# Side-chain changes in a minibinder against a DUF1127 protein

The target was a DUF1127 domain-containing protein from Rhodobacterales. Its binding site was mostly helical, with hydrophobic side chains lying among charged and polar ones.

Target sequence: MSDETPTGTTHVTVQDIRAARYCLPGVRPWFRRHGLDWQAFLDHGLPAETLRATGDALVEPVIAKAEERAQADRETEALHERR

The binder was a 94-residue minibinder that faced this site with its third and fourth helices.

Starting binder sequence: MLRAYRRGIRVARRSPSRRLRRIADRMERVLRAGDASDEELMNVVADALAAVKQLLKAARGAGSPSAEDYDRIYRQLIRIFDQMISDFERRHAA

The two are predicted to dock like this:
């Protein structure tokens, strides 16, 4: 039983697509093509694993940005807890 | 594109947050300058979305009644952003 959780709980948002420098207007048709919930994505983002499950390599730069952001947030939060 | 963007200015300006009112001022200045690309306009709205999300999160954590206002504003800005994407697609579908 492999229990390698939960770094896959990093949520990808529109901000991460912007950071990867992808064209924002193309993202909505892409979501539709892969059956992903566009409104949920706008409202609260989607798990990186959900995007990876599409099998489309185009998600990898976006996920990388999301993981970079999550790492920075953890570092900032750790600093606040030490104070 | 500009119709949705102008709605975004009104939404941000009605906010109880001074930060969002300043963002509305910036959005208005970008519009008045008259030289912003469609992508630049979308990025300004995306900045407003990020700000409202932070304000909503903080208000919920504090139990503030402002959380209801920020939630409404966030949903309004999301619809505006989605409309701007639709407007962009129509301009560039030719």
């Amino acid at each position: 039983m492999s229990d390698e959780t939960p770094t896959g709980t990093t949520h990808v948002t529109v901000q991460d697509i912007r950071a990867a420098r992808y064209c924002l207007p193309g993202v909505r048709p892409w979501f539709r093509r892969h059956g992903l919930d566009w409104q949920a994505f706008l409202d609260h983002g989607l798990p990186a694993e959900t995007l990876r499950a599409t099998g489309d390599a185009l998600v990898e730069p976006v996920i990388a940005k999301a993981e970079e952001r999550a790492q920075a947030d953890r570092e900032t939060e750790a600093l606040h807890e030490r104070r | 594109m500009l119709r949705a963007y102008r709605r975004g200015i009104r939404v941000a300006r009605r906010s109880p947050s001074r930060r969002l009112r300043r963002i509305a001022d910036r959005m208005e200045r970008v519009l008045r300058a008259g030289d912003a690309s469609d992508e630049e306009l979308m990025n300004v709205v995306a900045d407003a979305l990020a700000a409202v999300k932070q304000l909503l999160k903080a208000a919920r954590g504090a139990g503030s009644p402002s959380a209801e206002d920020y939630d409404r504003i966030y949903r309004q800005l999301i619809r505006i952003f989605d409309q701007m994407i639709s407007d962009f697609e129509r301009r560039h579908a030719a």

Every structure and binding outcome here was computed, not measured. Each design was made from, and compared with, the best one so far, called the parent.

## The central faces of helices 3 and 4

The first design changed alanine 46 to aspartate and aspartate 47 to glutamine in helix 3. Binder Ala46 had rested against target Arg18, while Asp47 formed a salt bridge with it. Introduced into the parent, the pair produced a predicted loss in binding. The binder could not be placed reliably on the target. Moving the acid one position may have spoiled the salt bridge, although neither change was tested alone.

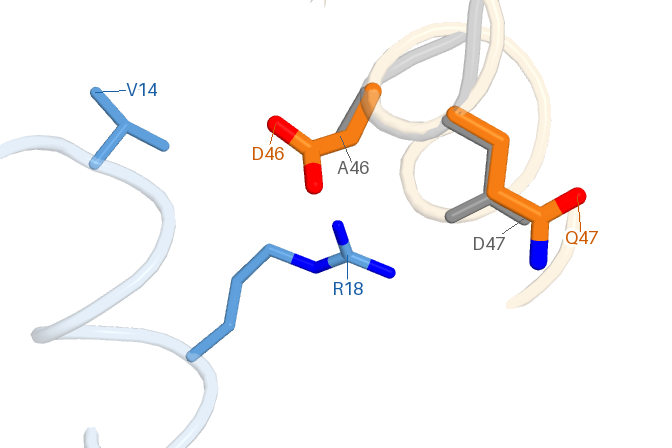
Alanine 46 to aspartate and aspartate 47 to glutamine, overlaid on the parent's pose near target Val14 and Arg18, with old side chains gray, new ones orange and target residues blue. Only one of the repeated predictions is pictured each time, with dashes for its possible hydrogen bonds; some don't hold up in repeat predictions, and the text doesn't count them.

In helix 4, phenylalanine 88, which lay against target Pro25, was changed to histidine. This improved predicted binding and was carried forward. His88 kept the proline contact. Elsewhere, binder Met42 and Glu89 gained contacts with target Leu24 and Pro29, respectively, while binder Tyr74 stopped touching target Asp43. Histidine may have suited this spot by offering the proline a flat ring while tolerating nearby water better.

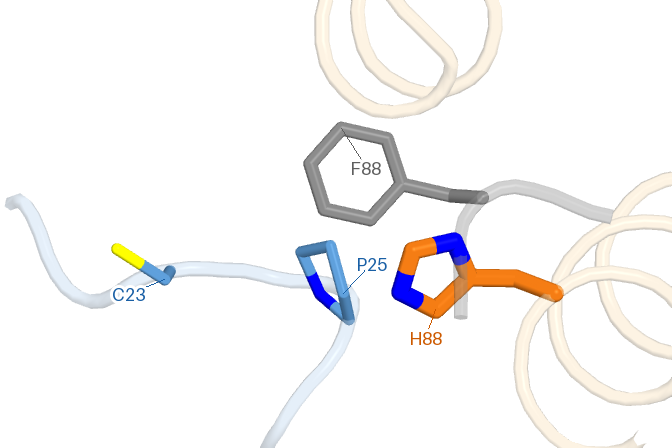
Phenylalanine 88 to histidine, with target Cys23 and Pro25.

The next design changed alanine 50 to methionine in helix 3 and isoleucine 85 to serine in helix 4. The alanine had touched target Gln15, and the isoleucine target Arg28 and Trp38. By prediction, the pair was likely an improvement, and both changes entered the parent.

Met50 still met target Gln15, and Ser85 kept only target Arg28. Binder Phe81 now reached target Trp38, although hydrogen bonds from binder Asn43 to target Arg18 and from binder Ala46 to target Gln15 disappeared. Methionine may have covered the glutamine better, or serine may have relieved crowding; their contributions could not be separated.

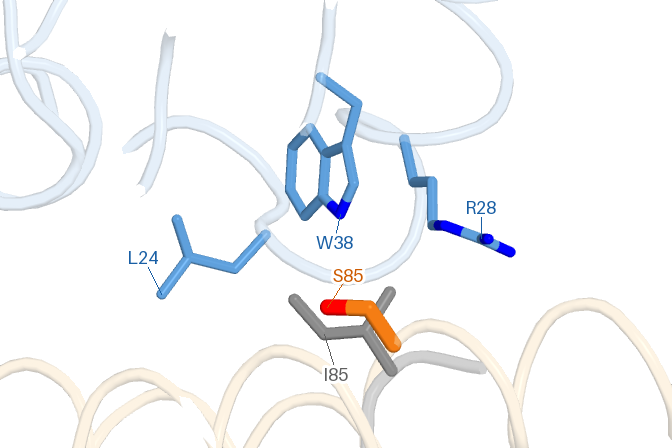
Isoleucine 85 to serine, with target Leu24, Arg28 and Trp38.

## Helix 4 against target Arg28 and Trp38

Aspartate 82 to asparagine was combined with histidine 88 to serine. Binder Asp82 had hydrogen-bonded to target Trp38 and Gln39 and touched target Leu42, while His88 covered target Pro25. The pair was evaluated for its effect on binding, and the computed call was strongly unfavorable. No dependable bound arrangement emerged. Losing the charge, the ring or both could have been responsible.

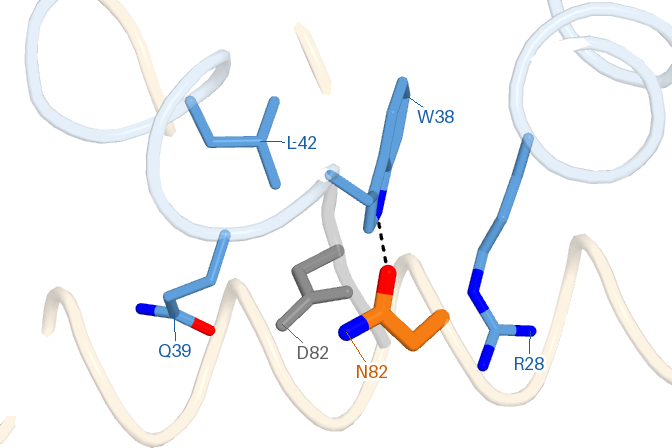
Aspartate 82 to asparagine, with target Arg28, Trp38, Gln39 and Leu42.

Aspartate 82 to lysine replaced the same partner of target Trp38, Gln39 and Leu42, this time as a single change. In the parent, it produced a large loss in predicted binding, and the binder's placement became uncertain. Lysine's side chain cannot accept hydrogen bonds as aspartate's does, and its positive charge probably sat poorly near target Arg28.

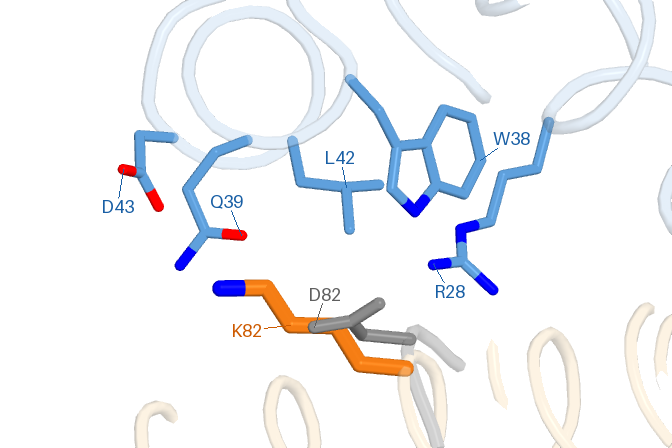
Aspartate 82 to lysine, with target Arg28, Trp38, Gln39, Leu42 and Asp43.

Two turns along the helix, glutamate 89 was changed to glutamine. The glutamate had formed salt bridges with target Arg28 and Arg32 and leaned on target Pro29. The change greatly weakened modelled binding and left no trustworthy complex. Because glutamine is nearly the same size as glutamate, the negative charge was probably what mattered.

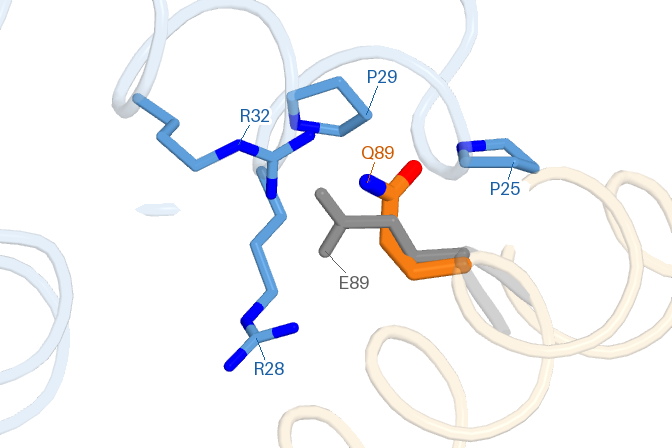
Glutamate 89 to glutamine, overlaid on the parent's pose, with target Pro25, Arg28, Pro29 and Arg32.

Another design changed phenylalanine 81 to alanine and serine 86 to leucine. Binder Phe81 had nestled among target Val14, Leu24 and Trp38, whereas Ser86 only grazed target Arg28. The prediction marked the pair as likely a major setback, and its contacts could not be assigned. Removing the ring from a hydrophobic patch was a plausible cause, but the bulkier leucine may have contributed.

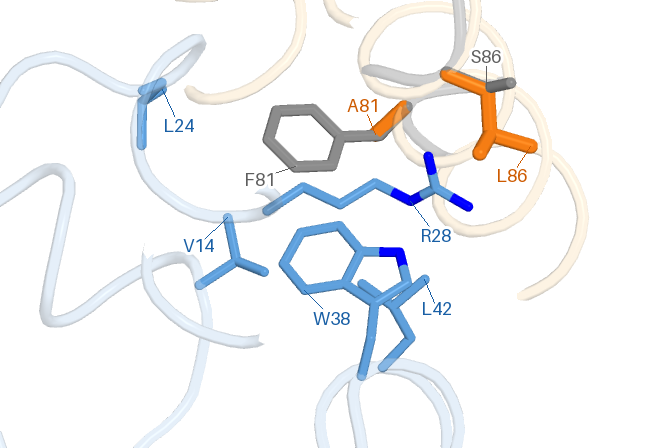
Phenylalanine 81 to alanine and serine 86 to leucine, overlaid on the parent's pose, with target Val14, Leu24, Arg28, Trp38 and Leu42.

## Helix 3 against target Arg18 and Pro25

Asparagine 43, which rested against target Arg18, was changed to aspartate. When binding was evaluated, the computed call was strongly unfavorable. Asp43 did form a salt bridge with that arginine, so the contacts did not explain the result. One possibility was that a second acid beside binder Asp47 cost more in repulsion and lost hydration than the bridge repaid.

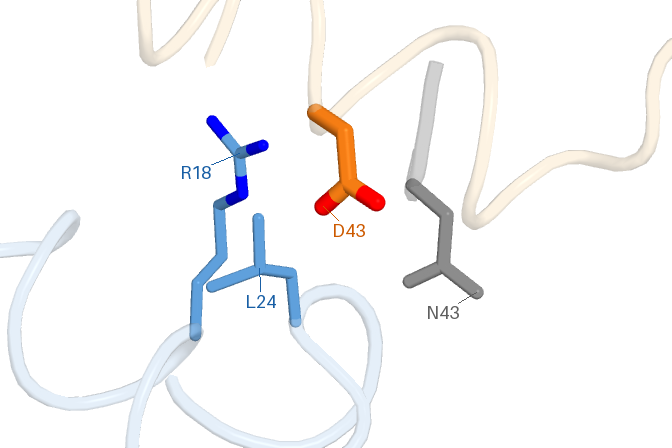
Asparagine 43 to aspartate, with target Arg18 and Leu24.

Glutamate 39 to methionine came together with methionine 42 to isoleucine. Both original residues had touched target Pro25, and Met42 also met target Leu24. Introduced into the parent, these changes produced a steep predicted loss in binding, with no well-defined complex. Branched isoleucine may have lacked methionine's reach at position 42, though the change at 39 could not be excluded.

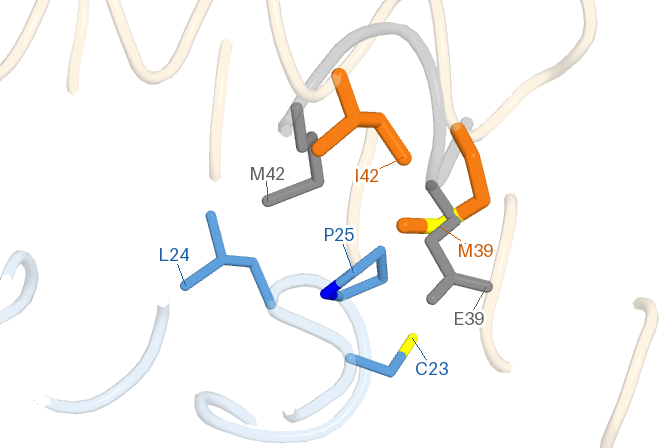
Glutamate 39 to methionine and methionine 42 to isoleucine, with target Cys23, Leu24 and Pro25.

## Either side of the turn between the helices

At the far end of helix 3, glycine 61, which had no consistent contact with the target, was changed to arginine. This improved predicted binding, and the design became the parent. Arg61 formed a salt bridge with target Glu77 and lay against target Thr76 and His80. Binder Leu49 also gained packing and a backbone hydrogen bond with target Gln15. The long, positive side chain probably helped by extending the interface along the target's C-terminal helix.

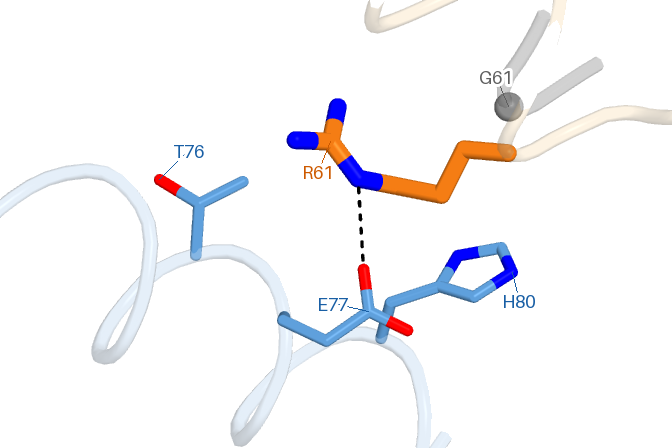
Glycine 61 to arginine, with target Thr76, Glu77 and His80.

In helix 4, tyrosine 74, which hydrogen-bonded to target Gln15, was changed to arginine. This was likely a setback for predicted binding. Arg74 turned to target Asp43, forming a salt bridge and a hydrogen bond to its backbone. Binder Glu39 gained a contact with target Cys23, and binder Lys53 and Phe81 with target Leu42. However, binder Ala46 parted from target Arg18, and binder Leu49 from target Gln15. Those losses along helix 3 may have outweighed the gains, and Tyr74 stayed.

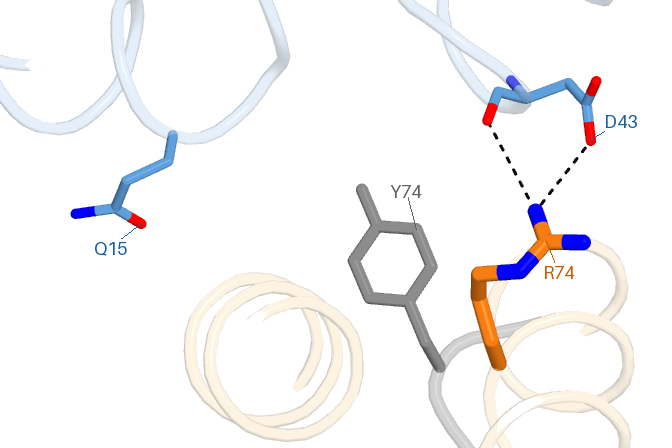
Tyrosine 74 to arginine, with target Gln15 and Asp43.

## Along helix 3 and across to target Leu42

Asparagine 43 to tryptophan was paired with arginine 61 to lysine. The asparagine had touched target Arg18, and the arginine had engaged target Thr76, Glu77 and His80. The computed call on binding was strongly unfavorable, and no reliable placement was found. Tryptophan may have been too bulky, or lysine may have failed to reproduce arginine's broad contact.

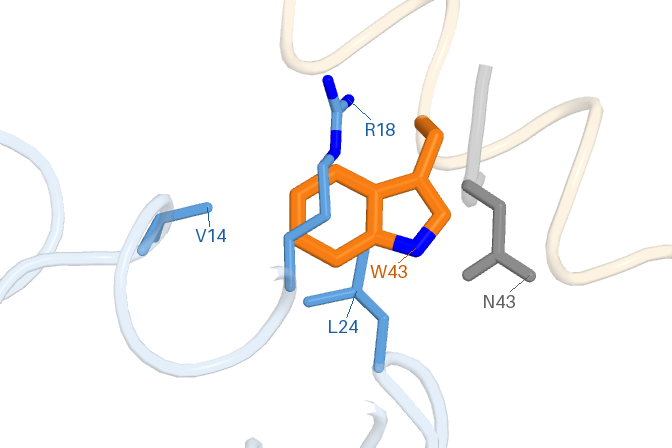
Asparagine 43 to tryptophan, with target Val14, Arg18 and Leu24.

Methionine 42, lying against target Leu24 and Pro25, was then changed to tryptophan. Placed in the parent, it produced a large loss in modelled binding. The bound geometry was unresolved, but a wide, rigid ring probably could not fit where the flexible methionine had.

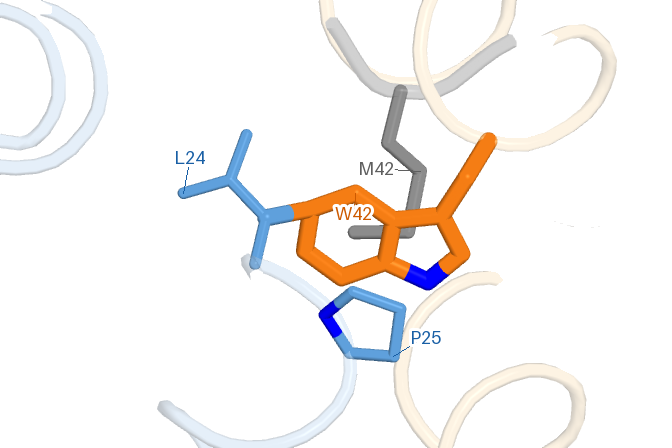
Methionine 42 to tryptophan, with target Leu24 and Pro25.

The next design changed aspartate 47 to glutamate and isoleucine 78 to methionine. Binder Asp47 had formed the salt bridge to target Arg18, and Ile78, on helix 4, had pressed against target Leu42. Together the changes sharply weakened predicted binding and gave no convincing complex. Charge and hydrophobic character were both preserved, suggesting that length or shape mattered at one or both positions.

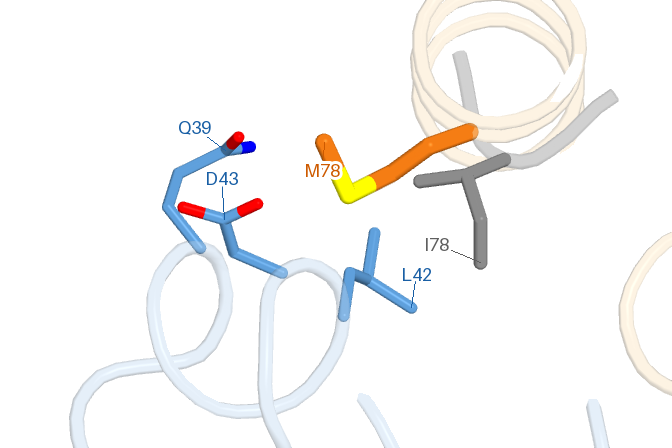
Isoleucine 78 to methionine, with target Gln39, Leu42 and Asp43.

Glutamate 39 to lysine reversed the charge of a residue touching target Pro25. For predicted binding it was likely a wash, and the parent kept Glu39. Lys39 touched the same proline, so this contact probably relied on the hydrocarbon stretch that both side chains share.

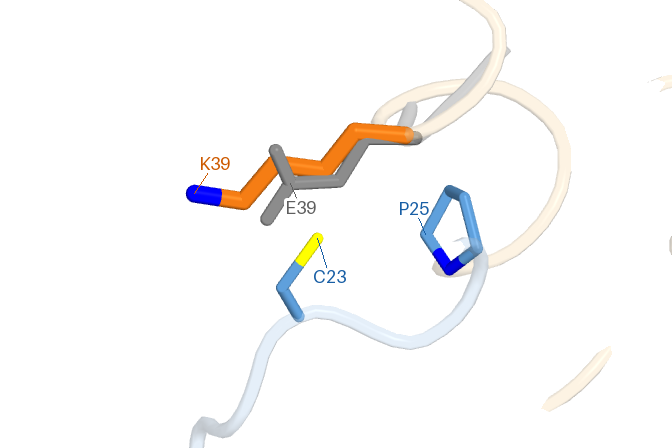
Glutamate 39 to lysine, with target Cys23 and Pro25.

Lysine 57 to alanine was combined with aspartate 82 to arginine. Binder Lys57, on helix 3, had lain against target Asp73 in a salt bridge, close to the like charge of target Arg69. Asp82 had contacted target Trp38, Gln39 and Leu42. On evaluation, the predicted effect on binding was strongly unfavorable, and the binder's position was left in doubt. A positive charge at 82 was again suspect, although removing the salt bridge at 57 may also have hurt.

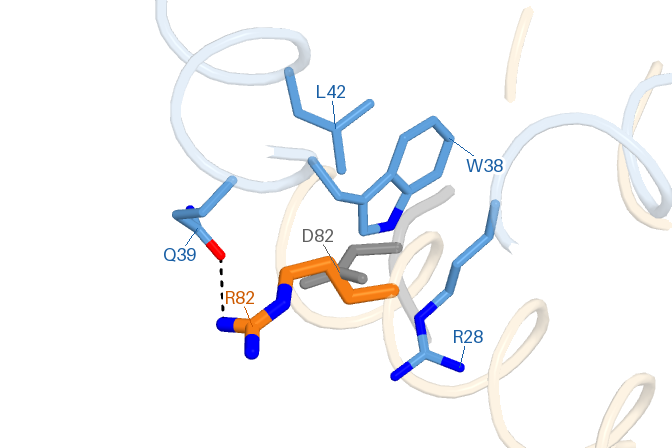
Aspartate 82 to arginine, with target Arg28, Trp38, Gln39 and Leu42.

Aspartate 82 to asparagine was also made alone, replacing the acid beside target Trp38, Gln39 and Leu42 with an amide. Introduced into the parent, it produced a large predicted loss in binding. Asn82 kept the hydrogen bond to target Trp38 and made a backbone hydrogen bond with target Arg28, but lost its other partners. The binder shifted, so that its Met42 left target Leu24 and its Asn43 and Ala46 left target Arg18. The carboxylate therefore seemed to help seat both helices, and its removal may have been enough to explain the earlier pairing with Ser88.

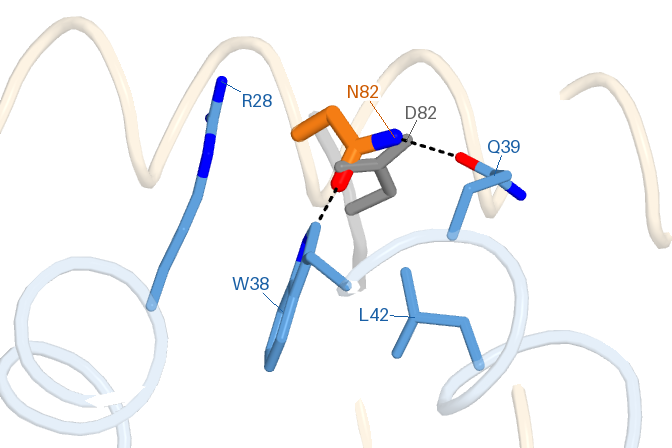
Aspartate 82 to asparagine, with target Arg28, Trp38, Gln39 and Leu42.

## The whole interface

The best design carried phenylalanine 88 to histidine, alanine 50 to methionine, isoleucine 85 to serine and glycine 61 to arginine. It was predicted to bind far better than the start, and its interface was modelled with confidence.

Final binder sequence: MLRAYRRGIRVARRSPSRRLRRIADRMERVLRAGDASDEELMNVVADALMAVKQLLKAARRAGSPSAEDYDRIYRQLIRIFDQMSSDHERRHAA

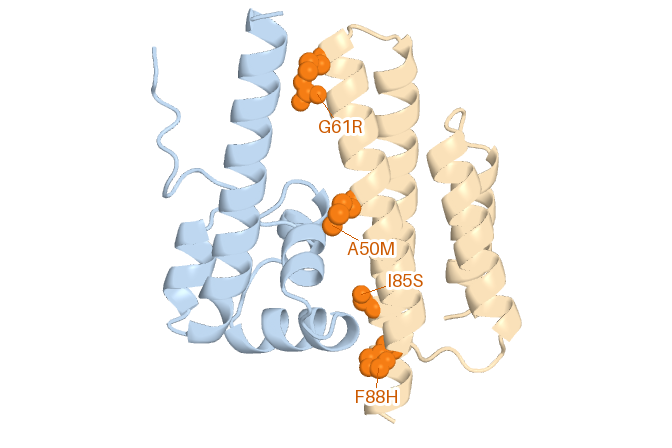
The final complex, with the target pale blue, the binder pale orange and side chains that differ from the start as orange spheres.

On binder helix 4, the predictions favored acids beside a hydrophobic patch: Asp82 for target Trp38 and Gln39, and Glu89 for target Arg28 and Arg32. Binder Phe81 and Ile78 supplied the nonpolar packing, though neither was changed alone. Tyrosine was preferred to arginine at 74, and histidine to phenylalanine at 88.

On helix 3, they favored flexible Met42 against target Leu24 and Pro25, neutral Asn43 and acidic Asp47 at target Arg18, and a long, basic Arg61 reaching target Glu77. Binder Met50 and Ser85 were supported only as a pair, while position 39 accepted either charge.

The predictions argued against neutralizing binder positions 82 or 89, making 82 positive, placing tryptophan at 42 or adding an acid at 43. They also favored judging any new salt bridge by its effect on the whole interface, since gaining one did not reliably improve predicted binding.